User: An exposed methionine sits on a strand of the ribosome maturation factor RimM, from the Bacteroidota/Chlorobiota group. How does a 64-residue minibinder meet it?

Target: MKTDAQRQPLRAVAQIRKIFGVRGEMKIESYARTAEEFEQLDGLFLGTGEHDAVPCTIESVKMRGSEIYLKLTGVDDKTAADPLRGLYLMVEESRKKKLPEDRFYIDDLLGCSVKDEHGRLYGMIGAIDDYPAHRIYTVRTKKGPVMLPAVREFIVRVDMDARCVIIRPPDGLFDGEML

Starting binder: MSYSEVFRLLREKGFSFNEIALALGKISPILTRLFETGNLSAEEFAKKVEEFIDKNPEEFKGFR

The two are predicted to dock like this:
Amino acid sequence: MKTDAQRQPLRAVAQIRKIFGVRGEMKIESYARTAEEFEQLDGLFLGTGEHDAVPCTIESVKMRGSEIYLKLTGVDDKTAADPLRGLYLMVEESRKKKLPEDRFYIDDLLGCSVKDEHGRLYGMIGAIDDYPAHRIYTVRTKKGPVMLPAVREFIVRVDMDARCVIIRPPDGLFDGEML
Amino acid sequence: MSYSEVFRLLREKGFSFNEIALALGKISPILTRLFETGNLSAEEFAKKVEEFIDKNPEEFKGFR
């Protein structure tokens, strides 16, 4: 997927230092925020920098002495928490609510044909939903609507001049799983 | 790792394509990053997706 909508200025507010326990809690080093201030943050990102930052949500924050421990939504065990050591928790410096110039508007994608790399027509984009991890295209087909995650593995390219989305879908997705 | 493999694994467990697609959109972006960077295997990520669906039944009502 292109880096269109996620190129916003980010400021690091903490760094993940250690994993605590088995339920995904992590010790953070805060750069000037209290535990209470962390509980009130929204618009948070996690990554090594702006280029790889992904959205995240704080589930809880706890003080243990002078140390701050944080739980992120969806990070529920050591396996998920361990790789996060050293990553930065970041916030947007400022936000404008204009659509990014390098992002496809949902209205522009509706009605685009959906084909594979060989020209096989599957249908047309009938709905688009932006979810936290991925945008999902609902493709209207002869056999009904089919939901396709807009991941790089499945979306080969978007050709707005031709109003066409070229896909490489998982096996069986368009073969008849209709509701 | 491969999203197609995640679909295959969850289809074998009886989840519909639409349940899987919706879950992949709604699941934690952190877990997604871990999968995409090789820090979770397809099997580990599929298990997280399964747990997400099971813990959020109202969000998947009508997609089974």

Reply: The binder's second helix lies over that residue, Met147, and nearby Pro149, while its first helix reaches the target's Glu153 and Phe154. All structures and outcomes here are computed, not measured. Each round mutates the reference, the best binder so far. Residues numbered above 64 always belong to the target.

User: What does S4L+L24W do?

Reply: It is predicted to be strongly deleterious. In the reference, Ser4 hydrogen-bonds to Glu153 and Leu24 rests on Pro149. The mutant has no reliable modelled pose, so neither mutation can be singled out.

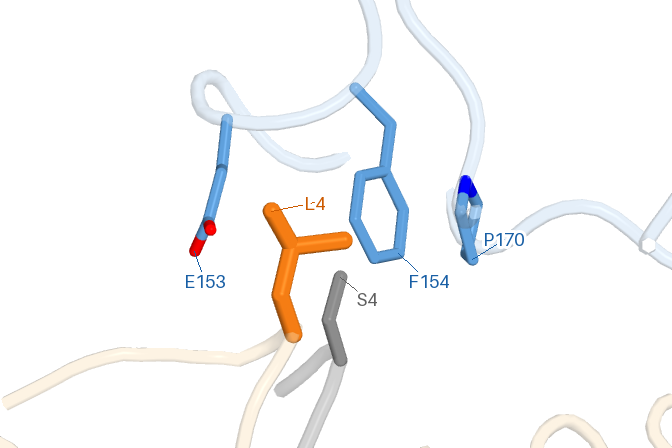
S4L near Glu153, Phe154 and Pro170, with the old side chain gray, the new one orange and target residues blue. Dashes in these pictures mark polar contacts in a single prediction; the discussion ignores those that don't recur across predictions.

User: And S4K+N18L+R64Y?

Reply: The predicted effect is neutral, so the reference stays. Lys4 keeps only the backbone bond to Glu153 but lies against Phe154 and Pro170. Leu18 trades asparagine's contacts with Met147 for Leu179, and position 64 has no stable contact either way. New packing may offset the lost hydrogen bonds.

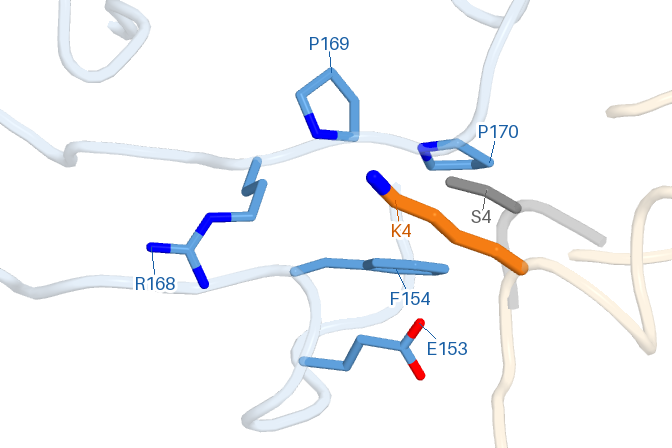
S4K beside the target's Glu153, Phe154 and Pro170.

User: How about F7Y+K26E?

Reply: This pair is predicted to be beneficial and becomes the reference. Tyr7 sits against Pro149, Phe154 and Pro170 as phenylalanine did, and Glu26 still touches Tyr131. Asn18 loses its bond to the Met147 backbone, so the contacts leave the gain unexplained.

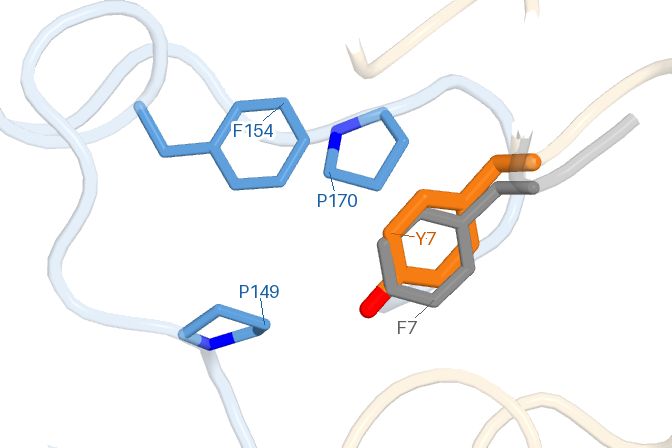
F7Y among the target's Pro149, Phe154 and Pro170.

User: What follows from G25A+R33Y?

Reply: A deleterious effect is predicted. Ala25 keeps the backbone bond to Ala133 and adds contacts with Tyr131 and Ile136, but Leu24 leaves Pro149. Tyr33 still hydrogen-bonds to the target's Asp52, without arginine's salt bridge. Crowding at 25 or the lost charge pair could be responsible.

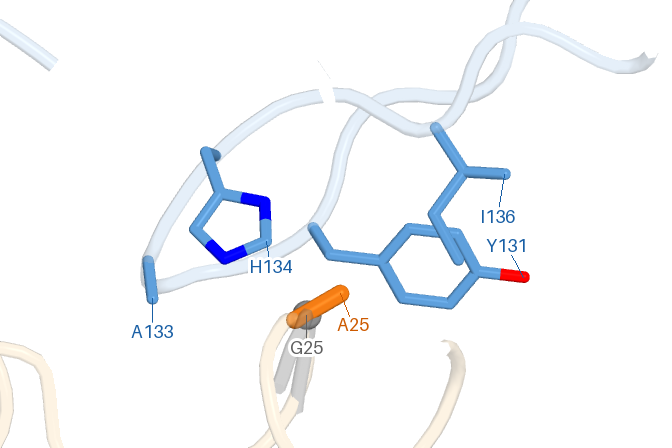
G25A near the target's Tyr131, Ala133 and Ile136.

User: And Y3F+E26R+N39Y?

Reply: These are predicted to be deleterious together. Phe3 still meets Val151 and Phe154 but lacks the hydroxyl to bond with His134, a plausible cost. Arg26 and Tyr39 keep their predecessors' partners, Tyr131 and Pro83.

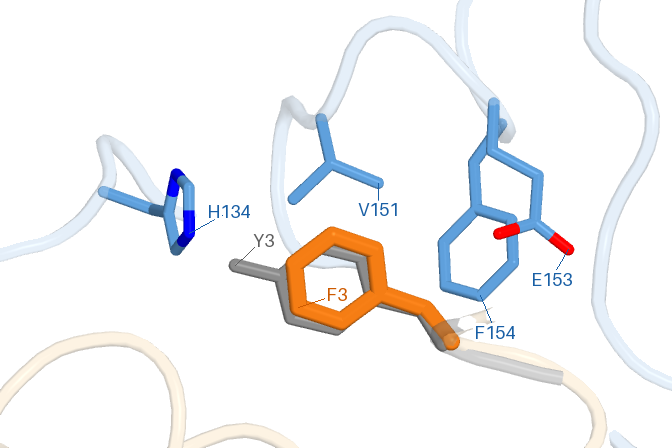
Y3F beside the target's His134, Val151 and Phe154.

User: What about A21S+E26K+L31W?

Reply: The combination is predicted to be beneficial and is carried forward. Ser21 retains alanine's contacts with Met147 and Pro149 and adds a hydrogen bond to the Met147 backbone. Asn18 also gains bonds to the Pro145 and Met147 backbone. Restored Lys26 stays on Tyr131, and position 31 goes from marginal contact to nothing steady. Satisfying the strand's polar backbone may explain the gain, though no mutation is isolated.

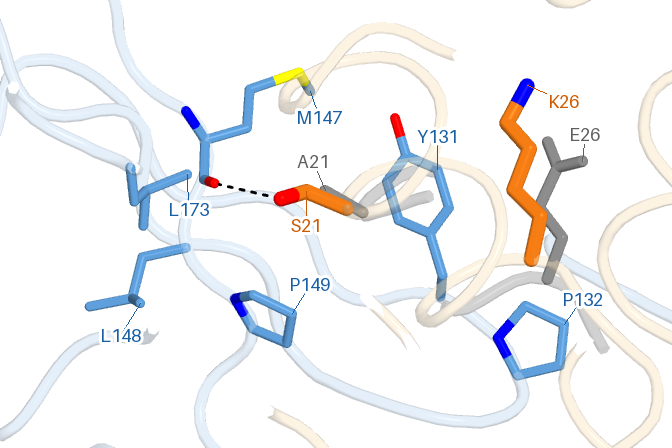
A21S and E26K with the target's Tyr131, Met147 and Pro149.

User: How does S21I+L24Y fare?

Reply: The prediction is strongly deleterious. Ile21 reaches more hydrophobic residues, including Ile136 and Leu173, but gives up serine's hydrogen bond. Tyr24 stays on Pro149, while Tyr7 loses Pro149 and Phe154. The extra bulk may prop the binder away from this patch.

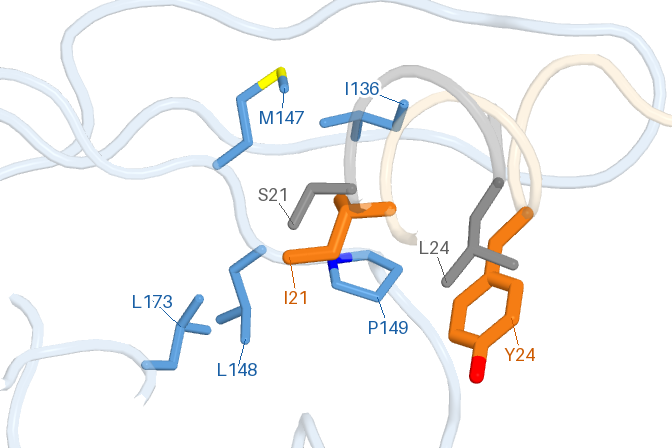
S21I and L24Y around the target's Ile136, Met147 and Pro149.

User: And Y7F+L22V+G25E?

Reply: This set is predicted to be highly deleterious. Phe7 keeps tyrosine's partners, and Val22 shifts from Tyr131 to Met147. Glu25 bonds to His134 but loses glycine's backbone bond to Ala133, and Tyr3 loses its own bond to His134. A side chain at 25 may disturb the close fit against this loop.

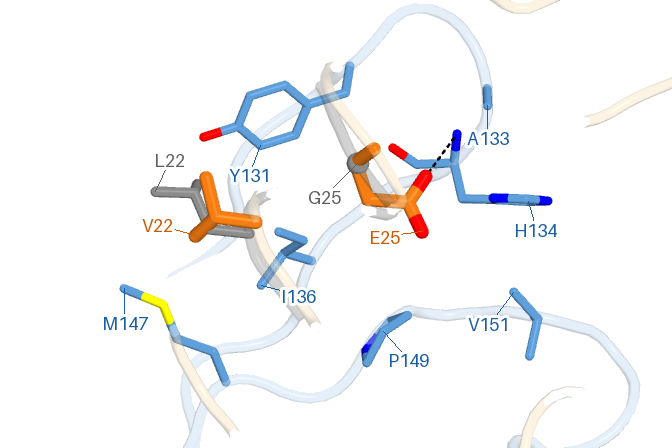
G25E and L22V near the target's Tyr131, His134 and Met147.

User: What does S2K+I27G+E36Y give?

Reply: It is predicted to be deleterious. Lys2 touches Glu153 without serine's hydrogen bond, and forms no salt bridge despite the opposite charges. Positions 27 and 36 only graze the target before and after, although glycine could loosen the binder's loop. Leu24 also slips off Pro149.

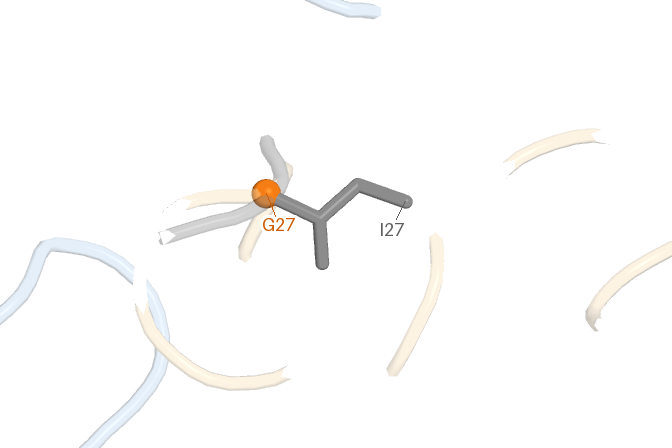
I27G, with the old binder overlaid on the new pose and no target residue near enough to draw.

User: And S16T+P29W?

Reply: Here too the predicted effect is deleterious. Thr16, like serine, merely brushes Glu177. Pro29 lay against Pro132, whereas Trp29 finds no stable partner and the binder shifts. The compact proline ring may suit this spot better.

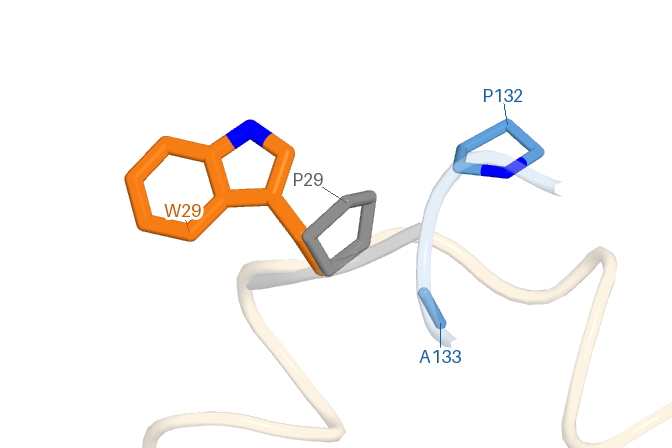
P29W by the target's Pro132 and Ala133.

User: What about Y7L+P29W+F63V?

Reply: The trio is predicted to be severely deleterious. Leu7 keeps Phe154 and Pro170 but misses Pro149, Trp29 only skims the target's loop, and Val63 loses phenylalanine's contact with Met147. The pose moves, and the smaller side chains at 7 and 63 probably leave the hydrophobic patch less covered.

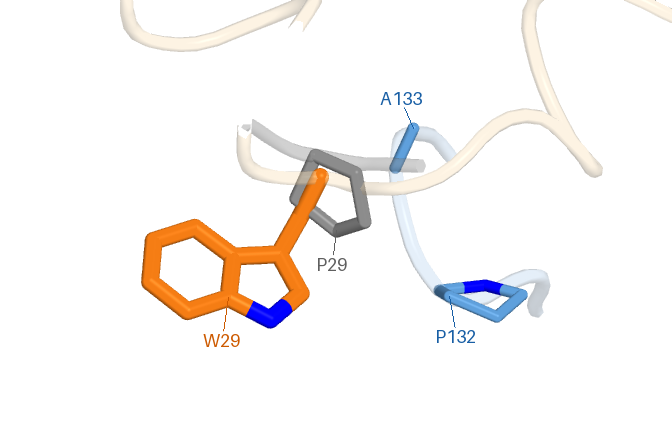
P29W near the target's Pro132 and Ala133.

User: How does S2R+Y7W turn out?

Reply: A strongly deleterious effect is predicted. Arg2 loses serine's bond to Glu153. Trp7 adds Leu173 to tyrosine's partners, but Asn18 loses both bonds to the target's backbone. The larger ring may shift the binder enough to break them.

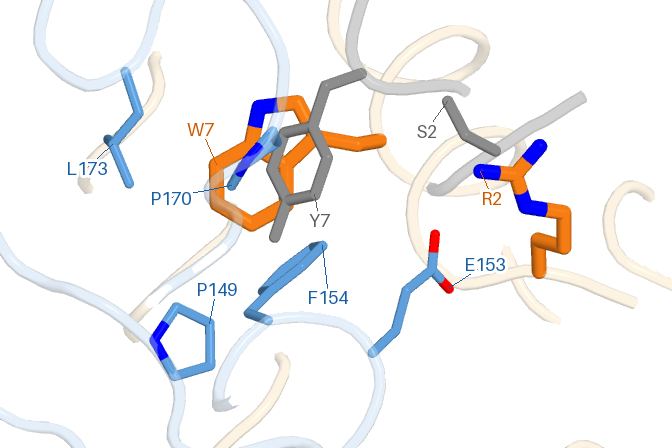
Y7W and S2R with the target's Pro149, Glu153, Phe154 and Leu173.

User: And R11Y+G25I+K26V?

Reply: These mutations are predicted to be very deleterious. Tyr11 exchanges a salt bridge with Glu177 for contact with Met178, and Val26 remains on Tyr131. Ile25 meets Tyr131, Ile136 and Pro149 but forfeits the bond to Ala133, while Asn18 comes off the strand. Again, bulk at 25 may hold the helix away.

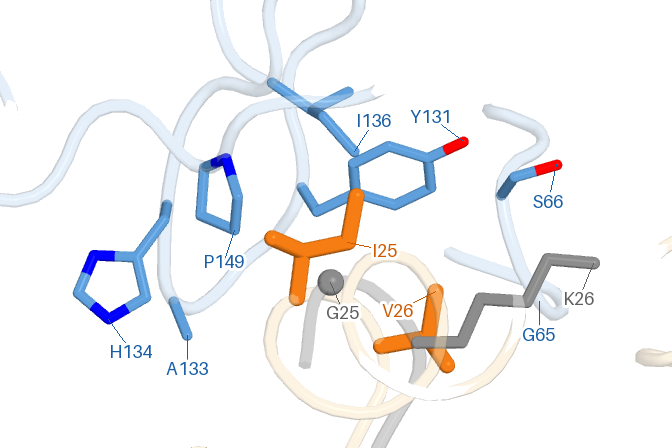
G25I and K26V near the target's Tyr131, Ala133 and Ile136.

User: What does F17W+S28D+N39D do?

Reply: It is predicted to be beneficial and gives the new reference. Trp17 keeps phenylalanine's contacts with Gly172 and Leu173 but drops Glu177, and Pro29 gains Ala133. Positions 28 and 39 have no lasting target contact before or after. The broader ring might cover the loop better, or the added charge might help, but the contacts do not settle it.

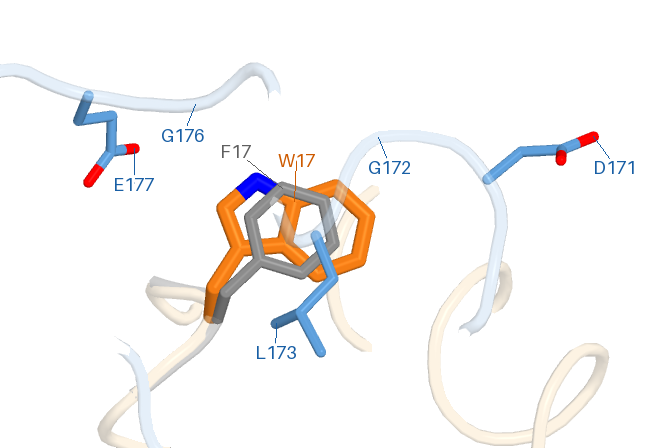
F17W against the target's Gly172 and Leu173.

User: And Y3S+P29R+E36R?

Reply: The outcome is predicted to be strongly deleterious. Ser3 gains a side-chain bond to Glu153 but loses His134 and Val151, probably being too short to bridge the two loops. Arg29 keeps proline's partners, Pro132 and Ala133, and Arg36 loses a faint contact with His134. Gly25's backbone bond to His134 also goes.

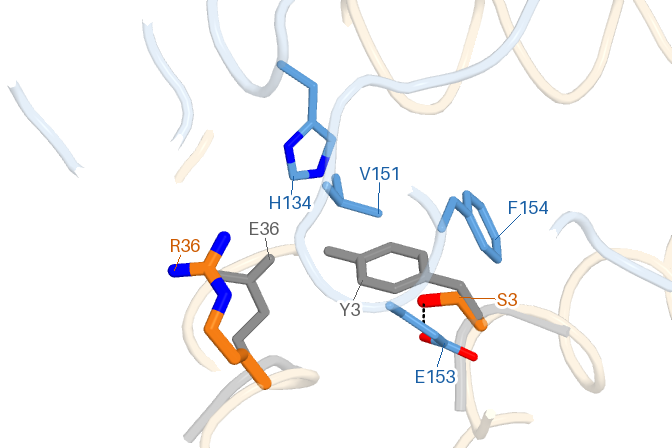
Y3S and E36R near the target's His134, Val151 and Glu153.

User: What about S4I+G25Y+T32N?

Reply: This combination is predicted to be highly deleterious. Ile4 touches Pro170 but loses both of serine's bonds to Glu153. Tyr25 bonds to the Tyr131 backbone in place of glycine's bonds to Ala133 and His134, while Asn32 stays on His134. Tyr3 also loses its bond to His134, suggesting that the bulky ring disrupts the fit.

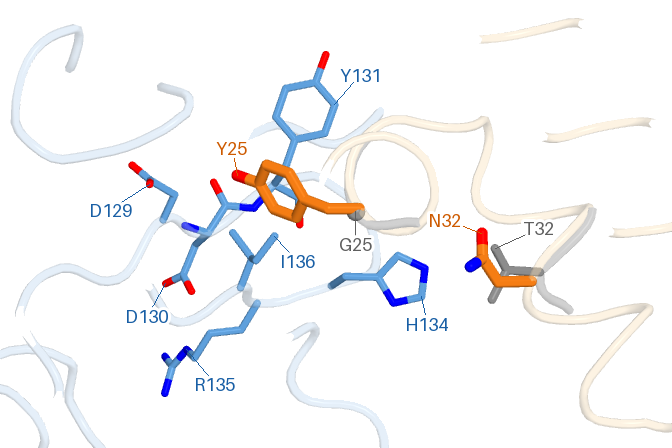
G25Y and T32N near the target's Tyr131, His134 and Ile136, with the old binder overlaid on the new pose.

User: Which design comes out best, and what does this target want?

Reply: The best carries F7Y+F17W+A21S+S28D+L31W+N39D. It is predicted to be far better than the start, with a confidently modelled interface.

Final binder: MSYSEVYRLLREKGFSWNEISLALGKIDPIWTRLFETGDLSAEEFAKKVEEFIDKNPEEFKGFR

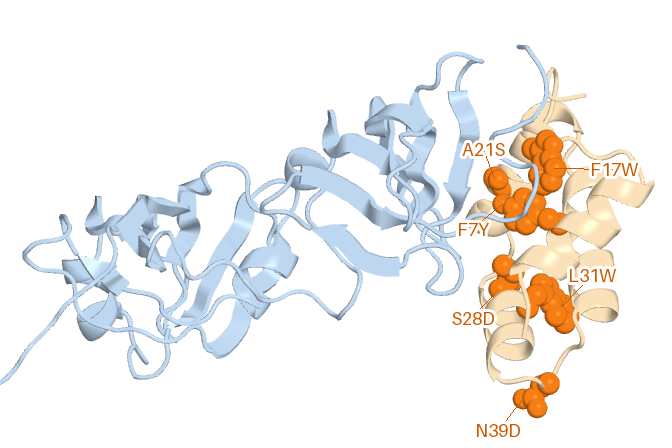
The final complex, with the target pale blue, the binder pale orange and side chains that differ from the start as orange spheres.

The predictions favor a close fit that combines hydrophobic cover with hydrogen bonds to the target's backbone. On the binder's first helix, that means tyrosine at 3 to link His134 with Val151 and Phe154, and tyrosine at 7 over Pro149, Phe154 and Pro170. Serine at 4 bonds to Glu153, though lysine appears tolerable.

On the second helix, they favor an aromatic ring at 17 against Gly172 and Leu173, and small polar residues at 18 and 21 for the backbone around Met147. Leucines at 22 and 24 cover Tyr131 and Pro149, and glycine at 25 lets the backbone bond to Ala133 and His134. Beyond it, Pro29 meets Pro132 and Phe63 helps cover Met147.

They disfavor any tested side chain at 25, extra bulk at 21, 24 or 29, leucine or isoleucine at 4, long basic residues at 2, and loss of either key tyrosine. Because mutations always came in groups, these preferences are inferences.